# Nanobody design against a carrier domain-containing protein

The target is a carrier domain-containing protein from Acidithiobacillus ferrivorans.

Target sequence: MSIPEDLRTTVLTSVANFLGGNPAAIKPESNLEEDLQLDSTDIVDIFVDLEKKLKISLTGVKFADLKTVNGLIEAVAARMPELLA

Starting nanobody, numbered sequentially along the chain: QVQLQESGGGLEQPGGSLRLSCATSGVDDDNTYFGWYRQAPGKQRELVATFGNGRILIYADFVEGRFTISRDNAKNTVYLQMNGLRPEDTAVYYCHALVVDLPLDRLYNYWGQGTQVTVSS

The two are predicted to dock like this:
Amino acid sequence: MSIPEDLRTTVLTSVANFLGGNPAAIKPESNLEEDLQLDSTDIVDIFVDLEKKLKISLTGVKFADLKTVNGLIEAVAARMPELLA
Amino acid sequence: QVQLQESGGGLEQPGGSLRLSCATSGVDDDNTYFGWYRQAPGKQRELVATFGNGRILIYADFVEGRFTISRDNAKNTVYLQMNGLRPEDTAVYYCHALVVDLPLDRLYNYWGQGTQVTVSS
């Protein structure tokens, strides 16, 4: 099942807004800590932002699964019960 | 406004227990995520646990079921129960509050002063 482009864009925008940059410049394979220099506080901030804006629960996501932008996108997508509504 | 005061740090032996407390004020639990972070000498500050919306959101992998974050609404206090302490847990532990302001599309981070936990080797 493919991840909707709108969801990918929403997640990328949230990361980019945090960095003060352009979402189009963020590569899906980018490592959140090594490539984007986001520490664990920053990652929790992004996570909470997405939880509140998308009205989903990200409870139970393991921090080890959030190493890359794609990992974050996949974690969010798994918790969006109506991705194609 | 938002204030965070930690207490409960100290010296323990391996396998011992400590309970850290963080008195909170100026927060609305509906819009606030609480957390504990730690910073060991020569290392970057790292997440220990996050609590929000009445439940545990994240534990760091190194916790391995040994620590429990909780909040007592009546006392406006966040706790970190630390069991099975190891020398590697030696660090300054910081209370953290993340306040979500959806109308302004902003997140505000607040930190306590930190409390030292030392586990003898």

All structures here are computed, so every effect on binding is a prediction rather than a measurement.

## The CDR loops and the target helix

Problem: What does Arg55Thr+Leu57Phe+Asn109Lys, spanning CDR2 and CDR3, do to the starting design?

Solution: Predicted affinity falls. In the starting binder, Arg55 hydrogen-bonds to target Ser57 and Thr59, Leu57 pairs its backbone with target Gly60, and Asn109 hydrogen-bonds to target Asp45. The mutant cannot be placed reliably, and no single edit can be blamed.

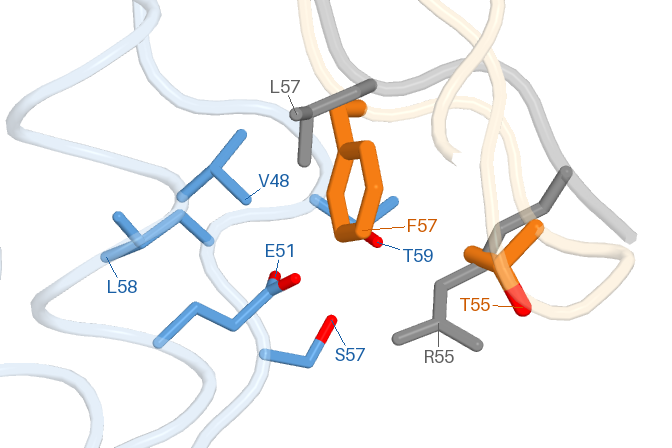
Binder edits Leu57Phe+Arg55Thr near target Glu51, Ser57 and Thr59, with old side chains gray, new ones orange and target residues blue. Throughout, dashed lines are the polar contacts of just the one model drawn; only those that persist from model to model count as bonds in the text.

Problem: How does the aromatic CDR3 edit Leu98Phe fare?

Solution: The calculation disfavors it. Binder Leu98 rests against Asp45 and Val48 on a target helix, whereas the mutant has no dependable binding position. A rigid ring may be too bulky here.

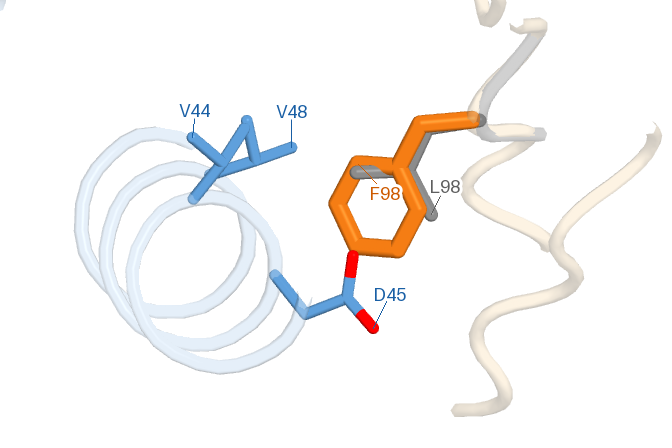
Leu98Phe, overlaid on the earlier pose, with target Val44, Asp45 and Val48.

Problem: What about Leu98Tyr, whose ring carries a hydroxyl?

Solution: It is also predicted to weaken binding relative to the start. The hydroxyl could in principle bond to target Asp45, but no clear arrangement replaces leucine's contacts, again suggesting too little room for a ring.

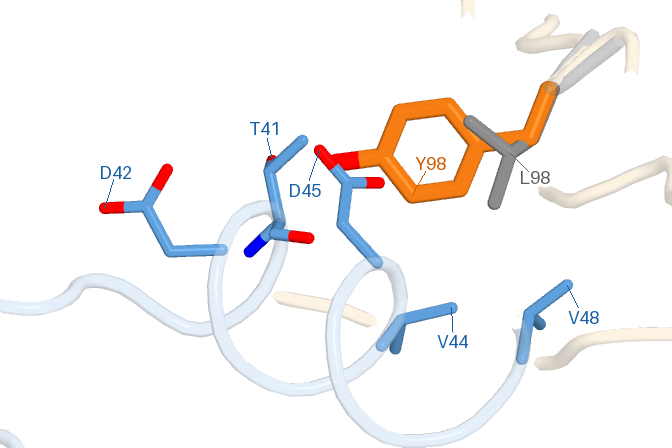
Leu98Tyr, overlaid on the earlier pose, with target Thr41, Asp45 and Val48.

Problem: What follows from Tyr33Gln+Leu102Val, which shrinks side chains in CDR1 and CDR3?

Solution: The modelled interface deteriorates. Binder Tyr33 covers target Val48, Glu51 and Lys52 and hydrogen-bonds to that glutamate, while binder Leu102 leans on the lysine. Smaller residues may cover the helix less well, though the mutant's placement is uncertain.

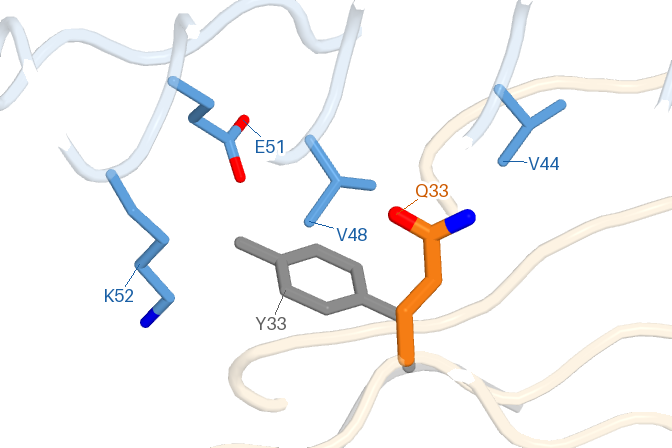
Tyr33Gln, superimposed on the earlier pose, with target Val48, Glu51 and Lys52.

Problem: How does Tyr33Phe+Thr50Ile+Leu57Asn, in CDR1 and CDR2, compare with the start?

Solution: Predicted affinity drops, and the binding position is unresolved. Phenylalanine lacks the hydroxyl for bonding to target Glu51, isoleucine adds bulk where binder Thr50 grazes target Val44, and asparagine makes binder position 57 polar. Any of these could contribute.

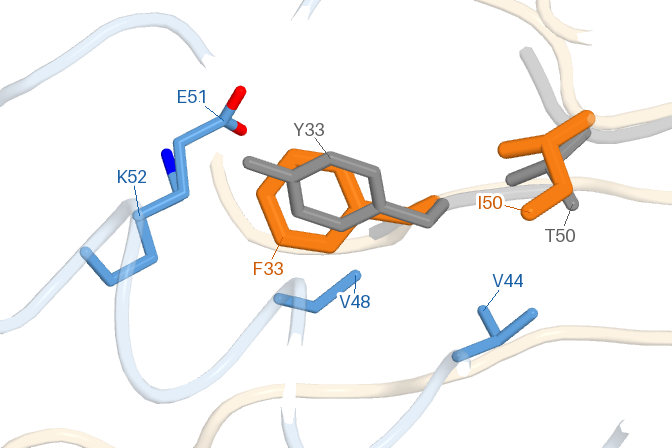
Tyr33Phe+Thr50Ile, overlaid on the earlier pose, with target Val44, Val48 and Glu51.

Problem: What is the effect of Asn109Val alone in CDR3?

Solution: This mutant is disfavored by the calculation, so the start remains the best design so far. Valine's side chain cannot reproduce asparagine's hydrogen bond to target Asp45. That carboxylate probably prefers a polar partner, although there is no trustworthy mutant complex to inspect.

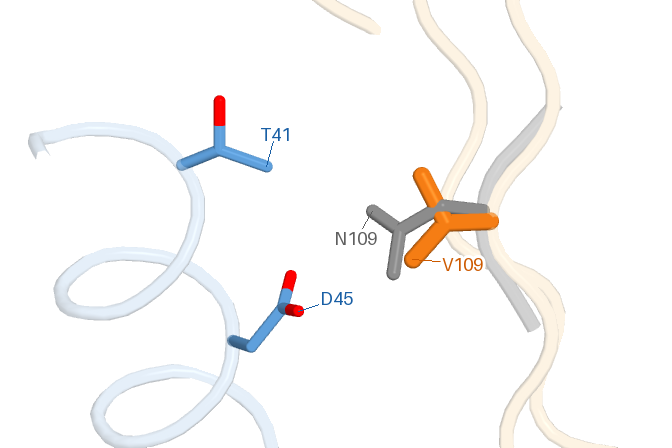
Asn109Val, superimposed on the earlier pose, with target Thr41 and Asp45.

Problem: What happens when Arg55His+Asn109His places histidines in CDR2 and CDR3?

Solution: The modelled interface improves, and both edits are carried forward. Binder His109 preserves the hydrogen bond to target Asp45. Binder His55 still bonds to target Ser57 and touches Thr59, but trades the Thr59 hydrogen bond for one to Glu51.

Nearby, binder Ile56 gains a backbone hydrogen bond to target Thr59, and binder Leu57 exchanges its pairing with target Gly60 for contact with target Phe47 and Leu58. The benefit may come from this rearrangement, but neither histidine is tested alone.

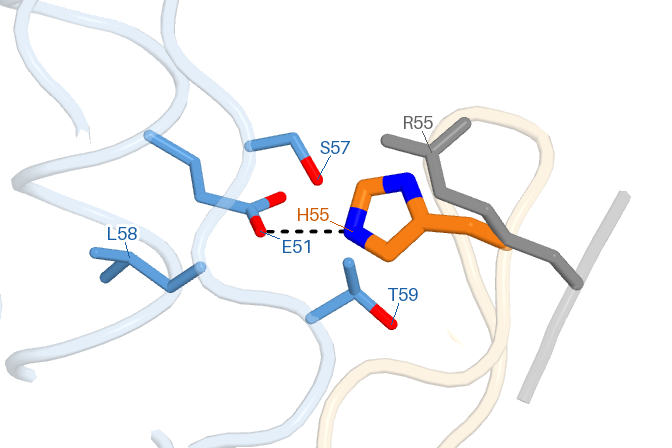
Arg55His with target Glu51, Ser57, Leu58 and Thr59.

## Around CDR2 and the target loop

Problem: On this new background, what does Gly52Arg+Ile58Leu+Leu98Ile do in CDR2 and CDR3?

Solution: Predicted affinity rises, making this the best design so far. Binder Ile58 touches target Phe47, Val61 and Phe63; leucine instead reaches Val44, Phe47, Val61 and Leu66, a hydrophobic patch between the target's helix and loop. Binder Arg52 only brushes target Glu51, and Ile98 meets the helix more lightly than leucine does.

Binder Ile56 also gains backbone pairing with target Gly60, while binder Asn53 and His55 lose hydrogen bonds to target Glu51. A better fit in the patch is plausible, but the edits share the credit.

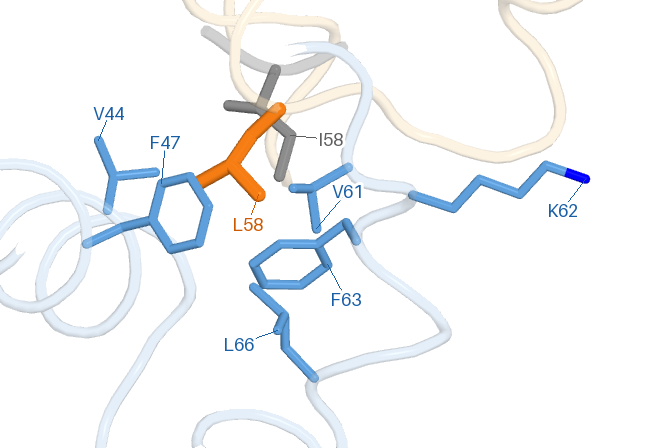
Ile58Leu among target Val44, Phe47, Val61, Phe63 and Leu66.

Problem: Thr50Ser+Ile56Leu+Tyr59Trp keeps each CDR2 residue in its chemical family. What results?

Solution: The mutant is predicted to weaken binding. Serine makes less contact with target Val44 than threonine does, while binder Leu56 and Trp59 retain their predecessors' contacts with the target loop. Losses elsewhere may matter: binder Tyr37 and Arg45 release target Ser40, and binder Leu58 leaves target Leu66.

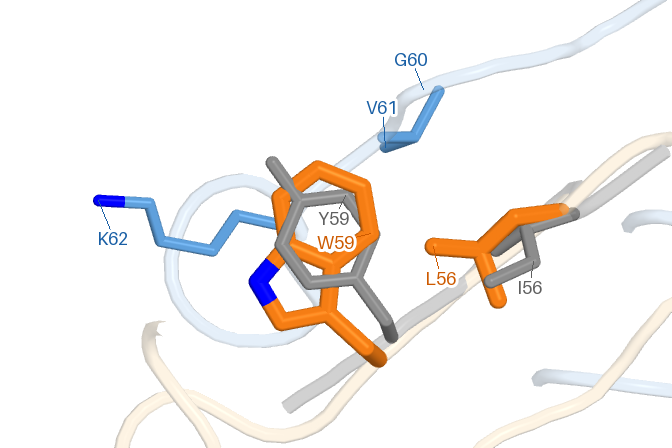
Tyr59Trp+Ile56Leu beside target Gly60, Val61 and Lys62.

Problem: How does Arg52Ser+His96Thr+Asp105Asn, in CDR2 and CDR3, affect the design?

Solution: Predicted affinity falls sharply. Binder Asp105 sits uncomfortably near target Asp49 but forms a salt bridge with target Lys52; asparagine replaces both interactions with a hydrogen bond to target Lys53. Binder Ser52 and Thr96 make no lasting contact, and binder Ile56 loses its pairing with target Gly60. The salt bridge may outweigh the repulsion, though the combined edits leave that open.

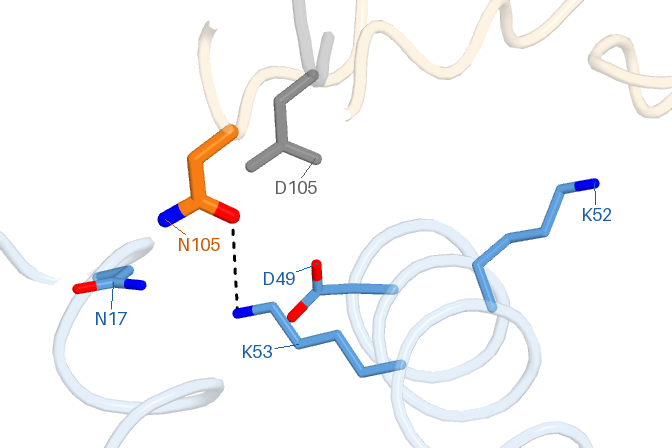
Asp105Asn with target Asp49, Lys52 and Lys53.

Problem: What does the CDR2 pair Leu57Ile+Tyr59Trp do?

Solution: The modelled interface deteriorates. Both positions keep their backbone hydrogen bonds, and Ile57 adds contact with target Phe47 and Leu58. However, Trp59 here loses tyrosine's packing along target Gly60, Val61 and Lys62, and binder Leu58 leaves target Val44. The gains apparently fail to offset the losses.

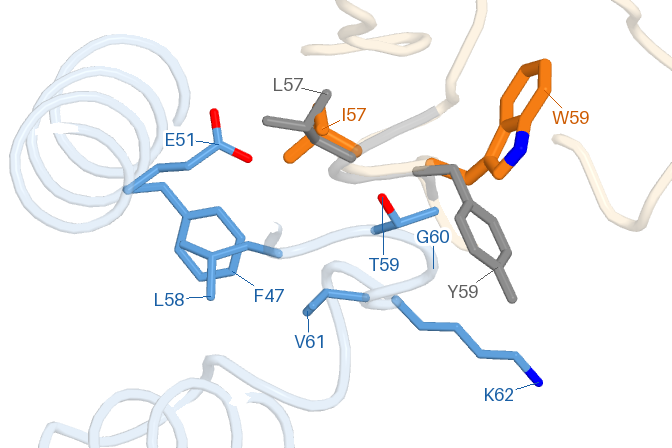
Leu57Ile+Tyr59Trp with target Phe47 and the loop from Leu58 to Lys62.

Problem: And Leu57Val+Tyr59Lys at the same positions?

Solution: The calculation strongly disfavors it. Backbone pairing survives and Val57 reaches target Phe47 and Leu58, but tyrosine's packing disappears, as does the salt bridge from binder Glu64 to target Lys62. A new positive charge may be unwelcome beside that target lysine.

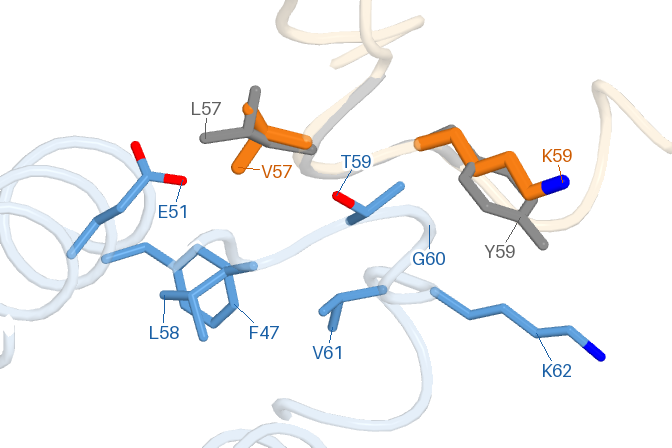
Leu57Val+Tyr59Lys with target Phe47, Leu58, Val61 and Lys62.

## CDR3 and the helix face

Problem: What comes of Thr50Asp+Leu107Val+His109Leu, across CDR2 and CDR3?

Solution: Binding is predicted to weaken greatly, and no reliable complex emerges. Aspartate brings charge to where binder Thr50 meets hydrophobic target Val44. Valine shortens a side chain lying on target Asp45 and Val48, and leucine cannot keep histidine's hydrogen bond to Asp45. Each is a plausible cost.

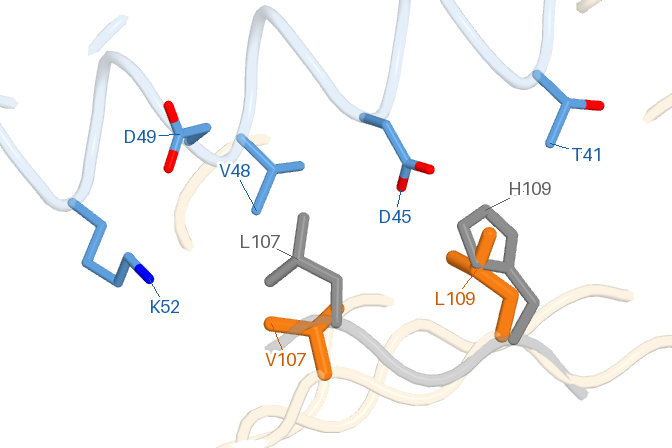
Leu107Val+His109Leu, overlaid on the earlier pose, with target Thr41, Asp45 and Val48.

Problem: How does the polar CDR3 edit Val100Asn fare?

Solution: It is favored by the calculation and joins the best design so far. Valine only skims target Val48 and Lys52, whereas asparagine lies against Lys52 and hydrogen-bonds to it. Its amide oxygen likely suits the lysine's charged tip. Binder Ile98 and Leu107 also gain contact with target Val48 and Asp49 respectively, although binder Leu102 leaves the lysine.

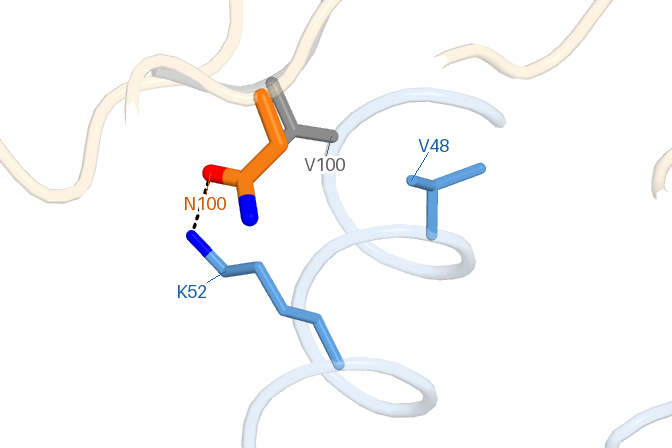
Val100Asn with target Val48 and Lys52.

Problem: What does Leu58Gln+Asn100Tyr+Leu107Thr, in CDR2 and CDR3, do from there?

Solution: The modelled interface deteriorates severely, leaving the mutant's placement in doubt. Polar residues replace the leucines covering the target's hydrophobic patch and helix face, and a large ring replaces the amide bonded to target Lys52. Burying glutamine could be costly, but its share is unknown.

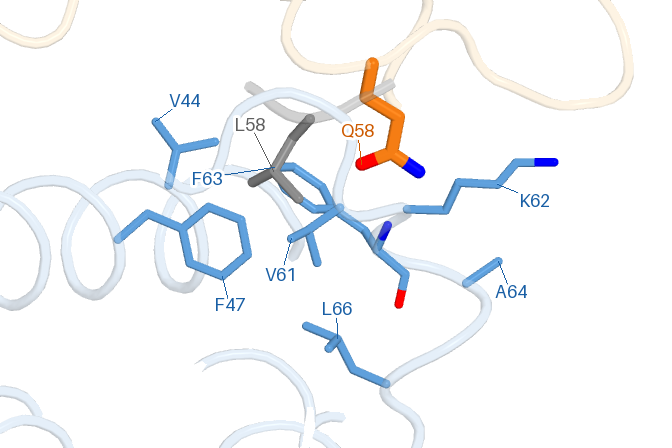
Leu58Gln among target Val44, Phe47, Val61, Phe63 and Leu66.

Problem: What is the effect of Leu104Thr in CDR3?

Solution: Predicted affinity is essentially unchanged, and the edit is not kept. Neither side chain engages the target consistently, which probably explains the tolerance. Binder Asp105 gains a backbone hydrogen bond to target Lys52 without evident benefit.

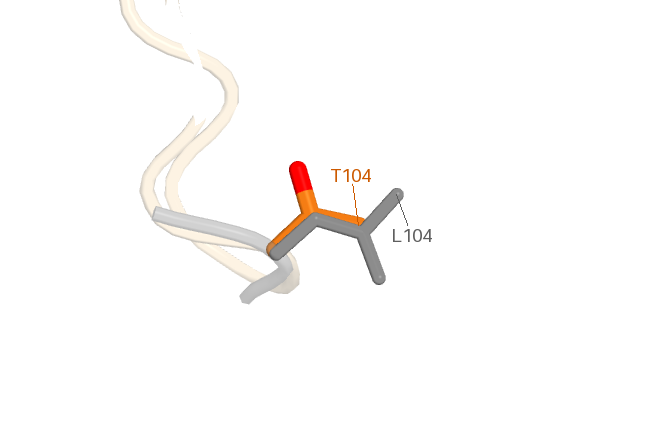
Leu104Thr, with no target residue close enough to draw.

## Both sides of target Glu51

Problem: How does Tyr33Arg+Asp105Leu, altering charge in CDR1 and CDR3, compare?

Solution: Predicted affinity falls steeply. The binder gives up the ring that contacts target Val48 and Glu51, along with its salt bridge to target Lys52. A more positive surface may repel that lysine, but the mutant's position is too uncertain to tell.

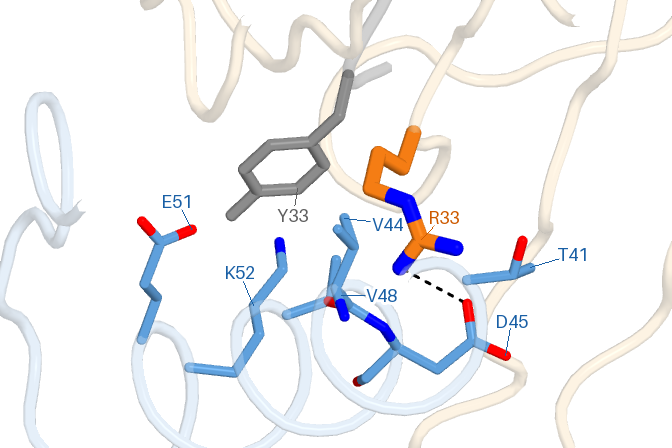
Tyr33Arg with target Val48, Glu51 and Lys52.

Problem: What happens when Leu57Phe+Tyr59Leu shifts the aromatic ring along CDR2?

Solution: This mutant is heavily disfavored by the calculation. Phe57 spreads over target Phe47, Val48, Glu51, Leu58 and Thr59, and backbone pairing holds. Yet Leu59 loses tyrosine's packing on the loop, and binder Thr50, Leu58 and Glu64 lose target Val44, Phe63 and Lys62 respectively. Broad contact at one position seems unable to repay these losses.

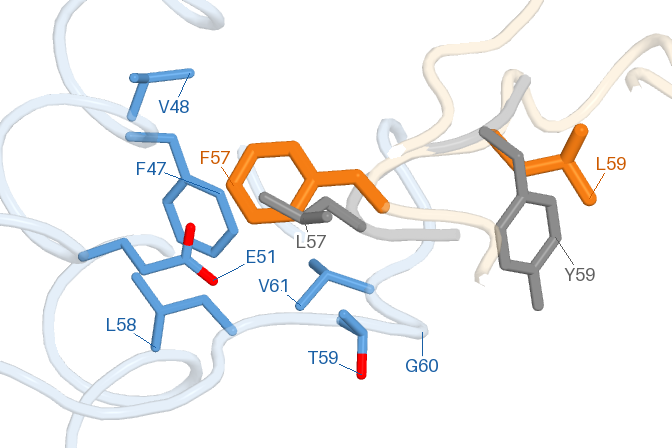
Leu57Phe+Tyr59Leu with target Phe47, Val48, Glu51 and the loop from Leu58 to Val61.

## The whole interface

The best design overall carries Gly52Arg+Arg55His+Ile58Leu+Leu98Ile+Val100Asn+Asn109His. Its interface is confidently modelled, and the calculation favors it far above the start.

Final sequence: QVQLQESGGGLEQPGGSLRLSCATSGVDDDNTYFGWYRQAPGKQRELVATFRNGHILLYADFVEGRFTISRDNAKNTVYLQMNGLRPEDTAVYYCHAIVNDLPLDRLYHYWGQGTQVTVSS

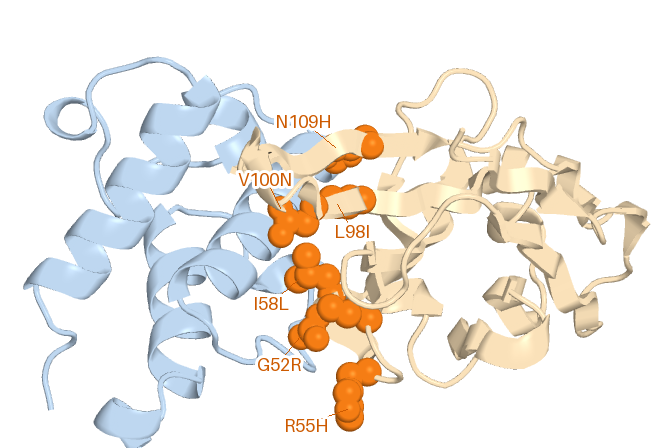
The final complex, with the target pale blue, the binder pale orange and side chains that differ from the start as orange spheres.

Along the target loop, the predictions favor backbone pairing from binder positions 56, 57 and 59 to target Gly60, Val61 and Phe63. They favor leucine at binder position 58 in the hydrophobic patch, tyrosine at 59 lying along the loop, and an acid at 64 facing target Lys62.

Along the helix, the favored binder covers target Val44 and Val48 with Tyr33, Leu47, Thr50, Ile98 and Leu107. Polar partners meet the surrounding charges: binder His109 for target Asp45, binder Tyr33 and Arg52 for target Glu51, and binder Asn100 and Asp105 for target Lys52. Among the retained edits, only Val100Asn shows its predicted benefit in isolation.

Single edits argue against aromatic rings at binder position 98 and valine at 109. Combined edits suggest, less directly, avoiding replacement of binder Tyr33, Thr50, Leu57, Tyr59 or Asp105, and avoiding polar residues at 58 and 107. Added contact at one position is no guarantee of predicted gain when packing and salt bridges are lost around it.